Fitting a minibinder to a Psychromonas acetyltransferase domain

How can a small helical protein suit a surface that mixes oily side chains, polar groups and positive charges? Burying hydrocarbon is generally favorable, but any polar group stripped of water needs a new partner. That is the problem posed by this target, an N-acetyltransferase domain-containing protein from Psychromonas.

Target sequence: MKLFAEYEDLTVRQFIASDLNDFTTLVSNAKSMKYCPTGKLNHQQAEQLFTSIITHAQRNKYCLNAIEDKKHKKVIGLVGLQECRMEYDVGLSFVYRMLPEYNDNINIPCLFSQFIKELMVNHQLSEMNAVIAKKNRPTLTLMASLNFKPISTLVCRGIDSFLYQYSPV

Starting 78-residue binder: MNKEVDEFFKELNKGKELVEKKFKDPKIQEIFEDFFADMEINFFLLGGSGSEAERDEVYKEFIKYLKREVKKKIKEFE

This is the structural model for those sequences.
Amino acid sequence: MKLFAEYEDLTVRQFIASDLNDFTTLVSNAKSMKYCPTGKLNHQQAEQLFTSIITHAQRNKYCLNAIEDKKHKKVIGLVGLQECRMEYDVGLSFVYRMLPEYNDNINIPCLFSQFIKELMVNHQLSEMNAVIAKKNRPTLTLMASLNFKPISTLVCRGIDSFLYQYSPV
Amino acid sequence: MNKEVDEFFKELNKGKELVEKKFKDPKIQEIFEDFFADMEINFFLLGGSGSEAERDEVYKEFIKYLKREVKKKIKEFE
Repeated sequence: MKLFAEYEDLTVRQFIASDLNDFTTLVSNAKSMKYCPTGKLNHQQAEQLFTSIITHAQRNKYCLNAIEDKKHKKVIGLVGLQECRMEYDVGLSFVYRMLPEYNDNINIPCLFSQFIKELMVNHQLSEMNAVIAKKNRPTLTLMASLNFKPISTLVCRGIDSFLYQYSPV
Repeated sequence: MNKEVDEFFKELNKGKELVEKKFKDPKIQEIFEDFFADMEINFFLLGGSGSEAERDEVYKEFIKYLKREVKKKIKEFE
């Protein structure tokens, strides 16, 4: 099992098949979906999506990864890079989702900072983007704490959004 | 129960069935499996809006996008 980042009790690692139940909880949690678009997947849809995430990660260098809480031995979120699709694509974006009880966890910013540095080195990136709905204030706050900066605005898939960018140094 | 989410999975699976019937080359099938997985993940990651009406419109637009992209990708291998 490959570990991409670790800070305190939190890790970023590849998804494994045994993560299915925790993944289903994550994507079915109504509170975790307040600022994210999918929260009402039924069990069959969640299982299909989980399979797609695992198989996609086997074929692609950019993928979604599990955020694990080692103390409680559960997956509490996902994080990674994903190619944005649609006619307004901005390319590769940093994306995440977490159970709501982790939104204010003080260790998340350091974990994500470590993971972002690992991504930049492993994929030889000079920059990293994030497309964030203007109304998604928790995500805007987190991205600012990670030194992402707003560089423009856009309409992404019909939603008024900021384009944020991380550049080392 | 979200009608647009159900519609997305219906259209996604319809596209998968069409490709499976149309192309038998395992190399082409693998390319489409990856394409559909990418589309599904992108649908999951759509938008940060909390408004149900805004979310539903985003889903409808992405379903239209999926339909267009399936047609385009099939033409690449015909």

All structures and outcomes here are computed, and none has been checked in the laboratory. Each mutant makes three substitutions in the parent, the best binder so far, so no substitution can take sole credit or blame. Residues belong to the binder unless marked as the target's.

1. Will asparagine in place of Phe9, aspartate in place of Phe44 and isoleucine in place of Gly48 strengthen binding? Result: No, predicted binding is far weaker. In the parent, Phe44 on the second helix nestles against target Val27, Leu49 and Leu78, while Phe9 on the first meets target Leu41, Gln45 and Gln48. The mutant cannot be placed reliably, but aspartate's charge plausibly suits those oily neighbors poorly.

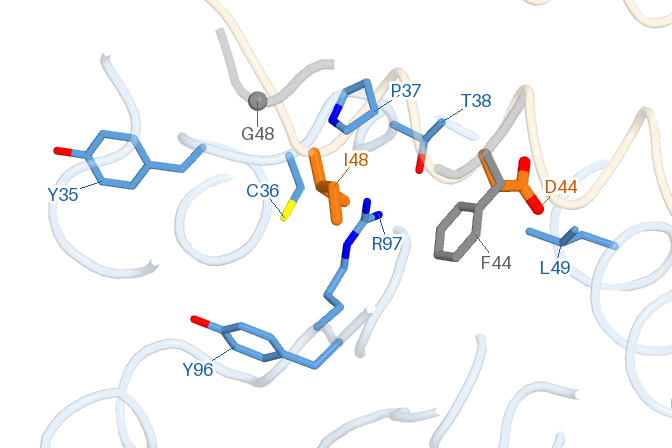
Asp44 and Ile48 overlaid on the parent's pose near target Tyr35, Leu49 and Arg97, with old side chains gray, new ones orange and target residues blue. Dashes in these pictures mark polar contacts in a single prediction; the text follows the consensus of the predictions, so the two can differ.

2. What would you expect from asparagine in place of Arg55, isoleucine in place of Val58 and leucine in place of Tyr59? Result: Expect stronger binding, and this mutant becomes the parent. On the third helix, Arg55 sits near target Lys40, so neutral Asn55 may relieve repulsion. The binder shifts, the Asn55 backbone hydrogen-bonds to that of target Pro37, and Ile58 and Leu59 both rest against this nonpolar proline.

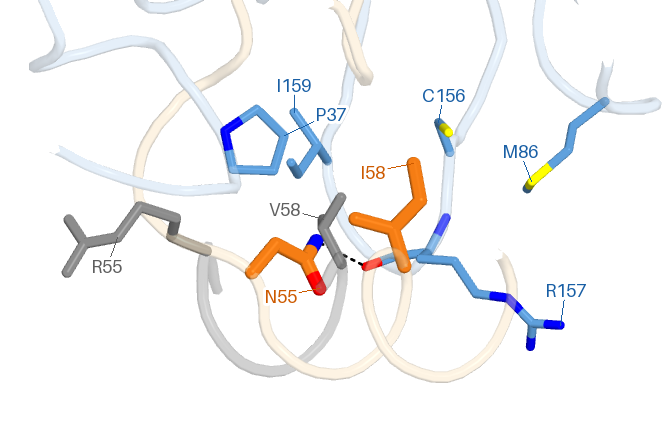
Ile58 and Asn55 substitutions, with target Pro37, Arg157 and Ile159.

3. Is it true that aspartate in place of Leu46, tyrosine in place of Gly48 and leucine in place of Gly50 weaken binding, or does it hold up? Result: It is predicted to be far weaker. Asp46 gains a salt bridge to target Arg157, but the glycines' backbone hydrogen bonds to target Arg97 and Ala133 disappear. This binder loop may need glycine's flexibility.

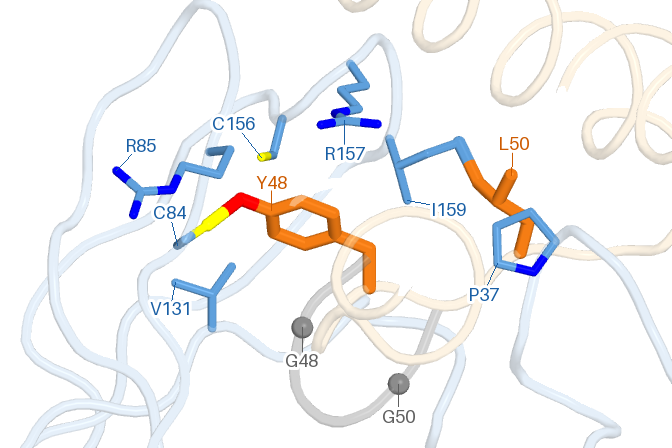
Tyr48 and Leu50 substitutions, with target Cys84, Val131 and Ile159.

4. If we introduce leucine in place of both Asn13 and Asp38, and phenylalanine in place of Ile41, should the binder improve? Result: No, expect a large decline. Leucine cannot reproduce Asp38's salt bridge to target Arg85 or Asn13's hydrogen bond to target Gln48. In the shifted complex, Phe41 lacks isoleucine's contact with target His56, perhaps because the ring fits awkwardly.

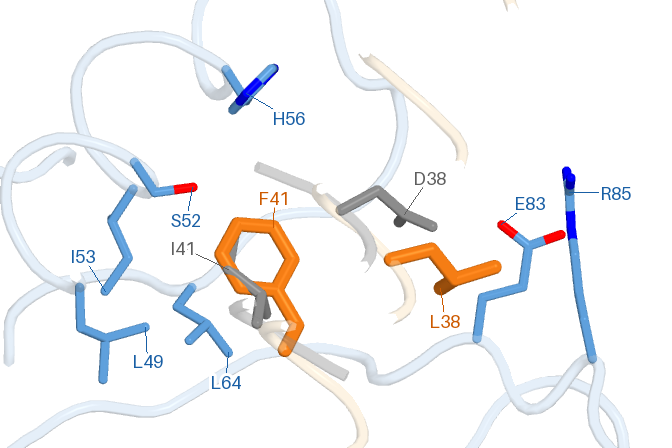
Phe41 and Leu38 substitutions, with target Ile53, His56 and Arg85.

5. What is your estimate: do valine in place of Ile41, threonine in place of Glu54 and glutamate in place of Leu59 strengthen, weaken or preserve binding? Result: They weaken it greatly, by this prediction. Val41 keeps target Ile53 but trades target His56 for Leu64. Glu59 hydrogen-bonds to the backbone of target Thr38, yet its charge may be costly against target Pro37, where leucine otherwise lies.

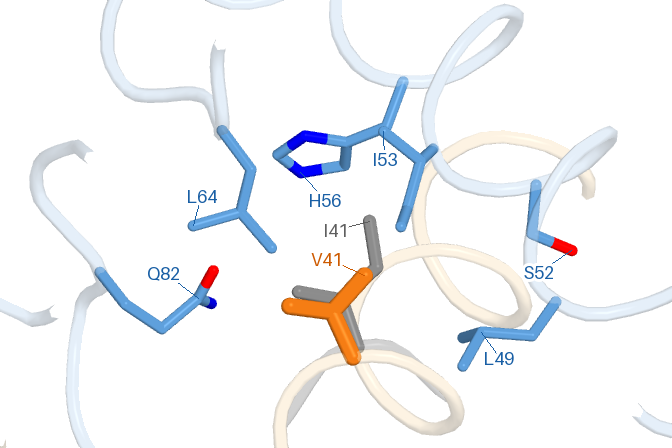
The Val41 substitution, with target Ile53, His56 and Leu64.

6. Will threonine in place of Asn13, glutamine in place of Asp34 and glutamate in place of Leu46 let the binder engage more strongly? Result: No, less strongly in the prediction. Gln34 preserves aspartate's contacts and Glu46 reaches target Arg157, but Thr13 lets go of target Gln48. The binder also moves, breaking Glu33's salt bridge to target Arg59, and these polar losses may outweigh the gains.

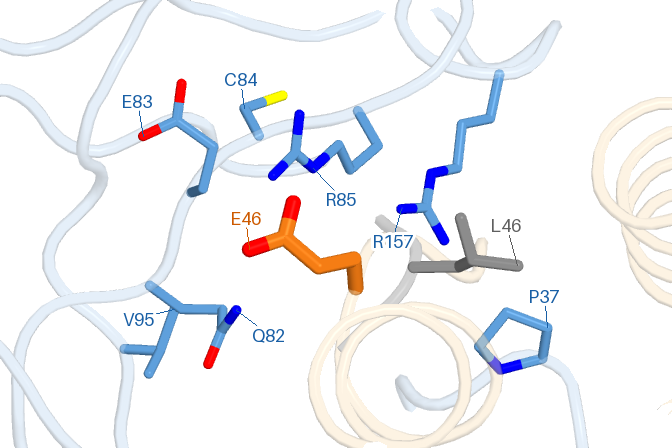
The Glu46 substitution, with target Pro37 and Arg157.

7. What would you expect from leucine in place of Asp38, valine in place of Glu54 and glycine in place of Asn55? Result: Expect much weaker binding. Leu38 still touches target His56 and Arg85, but without aspartate's hydrogen bond or salt bridge, suggesting that touch is no substitute for matching charge. Gly55 also surrenders most of the hold that Asn55 has on target Pro37.

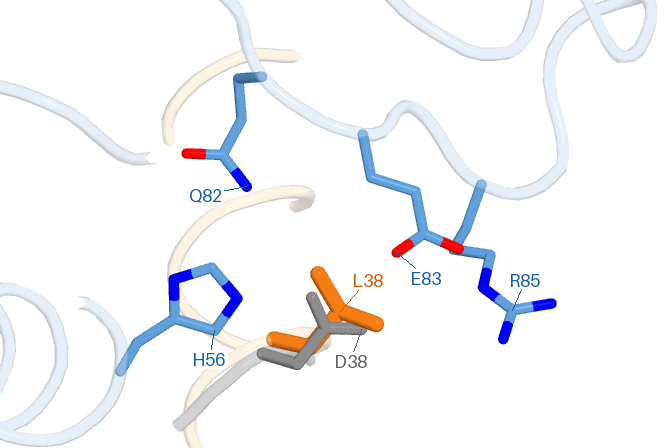
The Leu38 substitution, with target His56, Glu83 and Arg85.

8. Would a colleague be right or mistaken to expect poorer binding from phenylalanine in place of Leu12, lysine in place of Glu33 and leucine in place of Phe44? Result: Right, as predicted binding falls. Lys33 reverses a charge and forfeits the salt bridge to target Arg59. The smaller Leu44 keeps target Leu41 and Leu49 but misses target Val27, Met33 and Leu78. Position 12 stays peripheral.

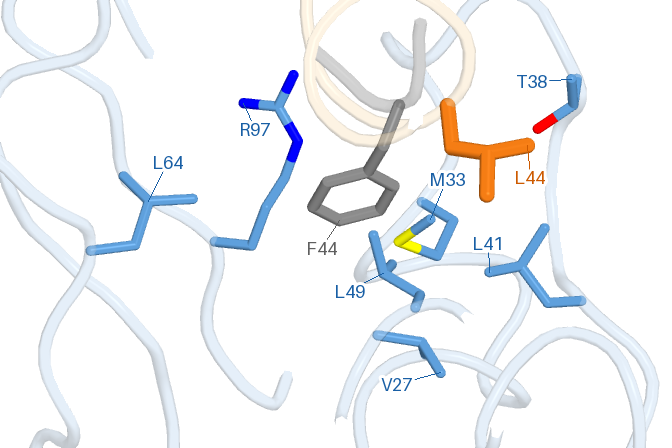
The Leu44 substitution, with target Val27, Met33 and Leu49.

9. If we introduce methionine in place of Glu40, alanine in place of Asn42 and serine in place of Glu54, should the binder improve? Result: No, expect a decline. Asn42 hydrogen-bonds to target Gln82 and the target backbone at Glu83 and Arg85, which alanine's methyl group cannot do. That loss is a plausible cause, although Met40 also gives up hydrogen bonds and Ser54 makes no lasting contact.

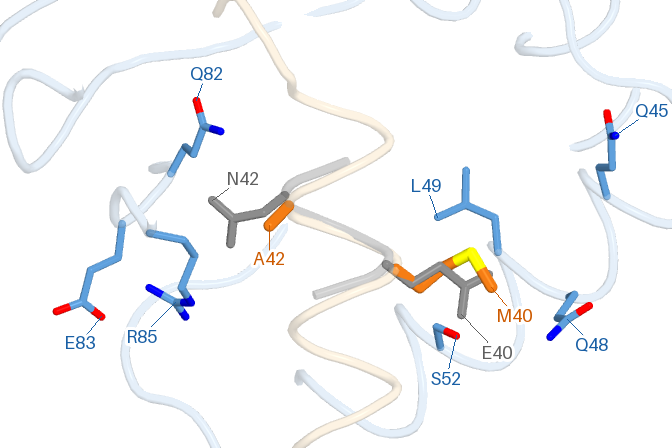
Met40 and Ala42 substitutions, with target Leu49, Ser52, Gln82 and Arg85.

10. By your estimate, do tyrosine in place of Ala37, isoleucine in place of Gly47 and methionine in place of Ser51 strengthen, weaken or preserve binding? Result: They weaken it sharply, as computed. Ala37 lies against target Ser52 and His56. Tyr37 adds target Ile53, but its bulk may displace the binder, which shifts and loses first-helix hydrogen bonds. Met51 drops serine's backbone bond to target Tyr35.

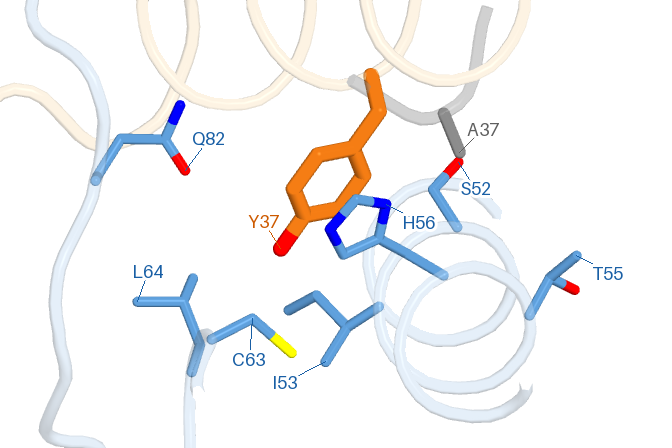
The Tyr37 substitution, with target Ser52, Ile53 and His56.

11. Will glutamine in place of Glu30, valine in place of Ser49 and proline in place of Glu54 tighten binding? Result: No, modelled binding is far weaker. Neutral Gln30 loses the salt bridge to target Arg59. Val49 finds new packing but sacrifices serine's hydrogen bond to the backbone of target Phe94. Proline might also disturb the third helix, though the contacts cannot establish that.

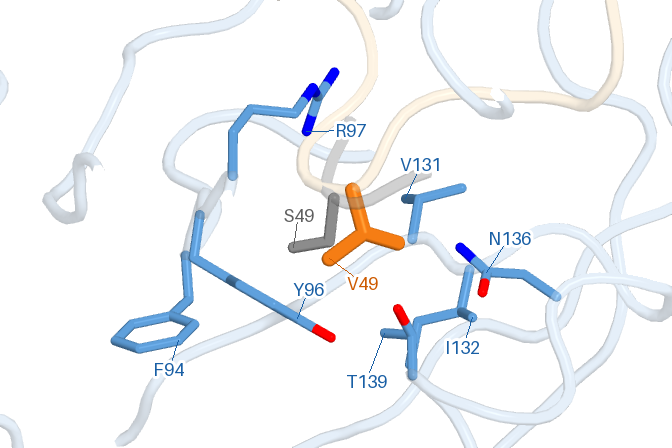
The Val49 substitution, with target Phe94, Tyr96 and Ile132.

12. What would you expect from tyrosine in place of Phe9, alanine in place of Glu40 and aspartate in place of Ser49? Result: Expect stronger binding, and this mutant becomes the parent. Tyr9 keeps target Gln45 and Gln48. As the binder shifts, position 49 leaves target Phe94 and Val131 for target Ile159 and Lys135, whose positive charge may suit aspartate. Ala40 sheds glutamate's hydrogen bonds, but perhaps also the cost of burying a charge.

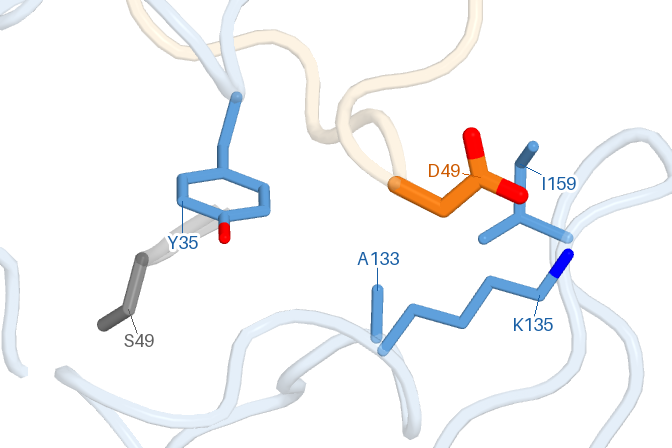
The Asp49 substitution, with target Lys135 and Ile159 and the earlier binder overlaid on the mutant's pose.

13. Is it true that threonine in place of Asn13, leucine in place of Glu33 and glutamine in place of Phe44 weaken binding, or does it hold up? Result: It is predicted to weaken. Polar Gln44 loses the ring's contacts with target Val27, Met33 and Leu78, probably leaving that oily patch poorly covered. Asn13's hydrogen bond to target Gln48 and Glu33's salt bridge to target Arg59 go too.

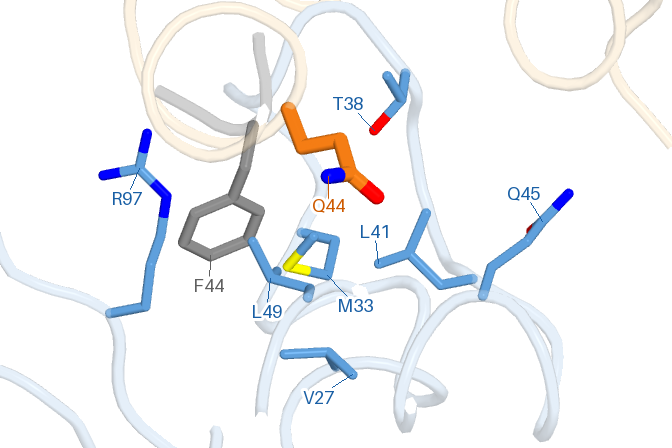
The Gln44 substitution, with target Val27, Met33 and Leu49.

14. If we introduce serine in place of Tyr9, threonine in place of Asn13 and tryptophan in place of Ile41, should the binder improve? Result: No, expect a steep decline. Ser9 exchanges ring packing for a hydrogen bond to target Gln48, while Thr13 disengages. Trp41 keeps most of isoleucine's partners, but nearby Asp38 loses its bond to target Gln82, hinting at crowding. The contacts explain this drop only partly.

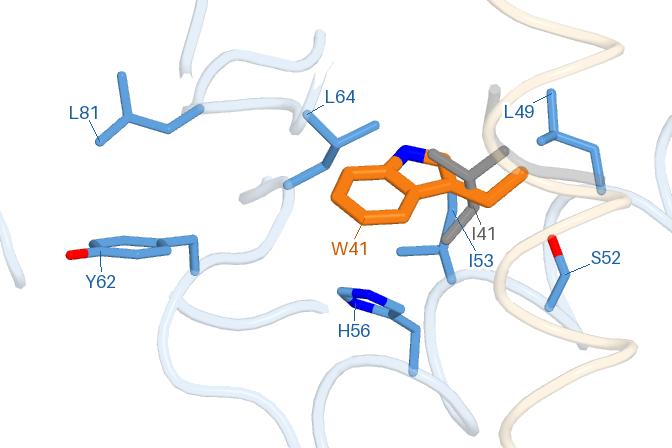
The Trp41 substitution, with target Ile53, His56 and Leu64.

15. What is your estimate: do leucine in place of Phe44, tyrosine in place of Asn55 and serine in place of Phe62 strengthen, weaken or preserve binding? Result: They weaken it, by this prediction. Leu44 retains only target Leu49, and Ser62 abandons the ring's contact with target Met86. New hydrogen bonds from Tyr55 and Ser62 apparently fail to repay the lost hydrophobic packing.

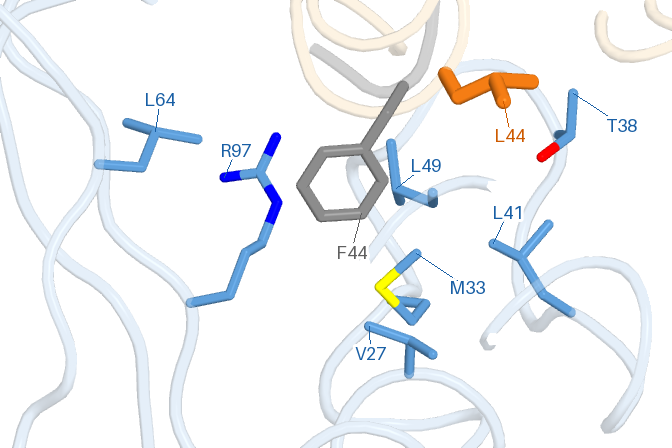
The Leu44 substitution, with target Val27, Met33 and Leu49.

16. Will lysine in place of Val5, glutamine in place of Asp34 and proline in place of Leu46 let the binder engage more strongly? Result: No, predicted binding is weaker. Lys5 and Gln34 add hydrogen bonds to the target backbone, and Pro46 keeps target Pro37. However, the binder moves, possibly because proline constrains its loop, and Asp6, Tyr9 and Asn13 lose contacts with target Gln45 or Gln48.

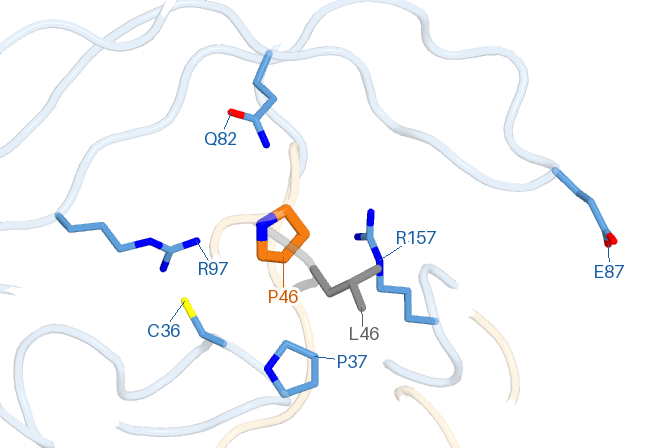
The Pro46 substitution, with target Pro37 and Arg157.

The best design is mutant 12, predicted to bind far better than the start. It carries Asn55, Ile58 and Leu59 from mutant 2, plus Tyr9, Ala40 and Asp49.

Final sequence: MNKEVDEFYKELNKGKELVEKKFKDPKIQEIFEDFFADMAINFFLLGGDGSEAENDEILKEFIKYLKREVKKKIKEFE

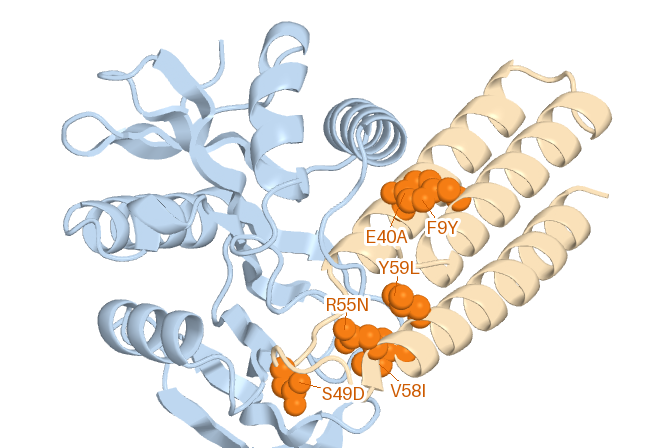
The final complex, with the target pale blue, the binder pale orange and side chains that differ from the start as orange spheres.

The predictions favor an interface centered on the binder's second helix: an aromatic Phe44 against the target's oily patch, a medium-sized Ile41 by target Ile53 and His56, and a small Ala37. Around these they favor matched polar groups, with acidic Glu33 and Asp38 facing target Arg59 and Arg85, and Asn42 bonding to the target backbone. Glutamate at position 40 appears dispensable.

On the flanks, they favor a ring at position 9 and Asn13 by target Gln48, neutral Asn55 with aliphatic Ile58 and Leu59 around target Pro37, and a glycine-rich loop carrying Asp49 toward target Lys135. Although every substitution comes with others, the predictions argue against shrinking Phe44, resizing Ile41, enlarging Ala37 or the loop glycines, and exchanging salt bridges for plain hydrophobic contact.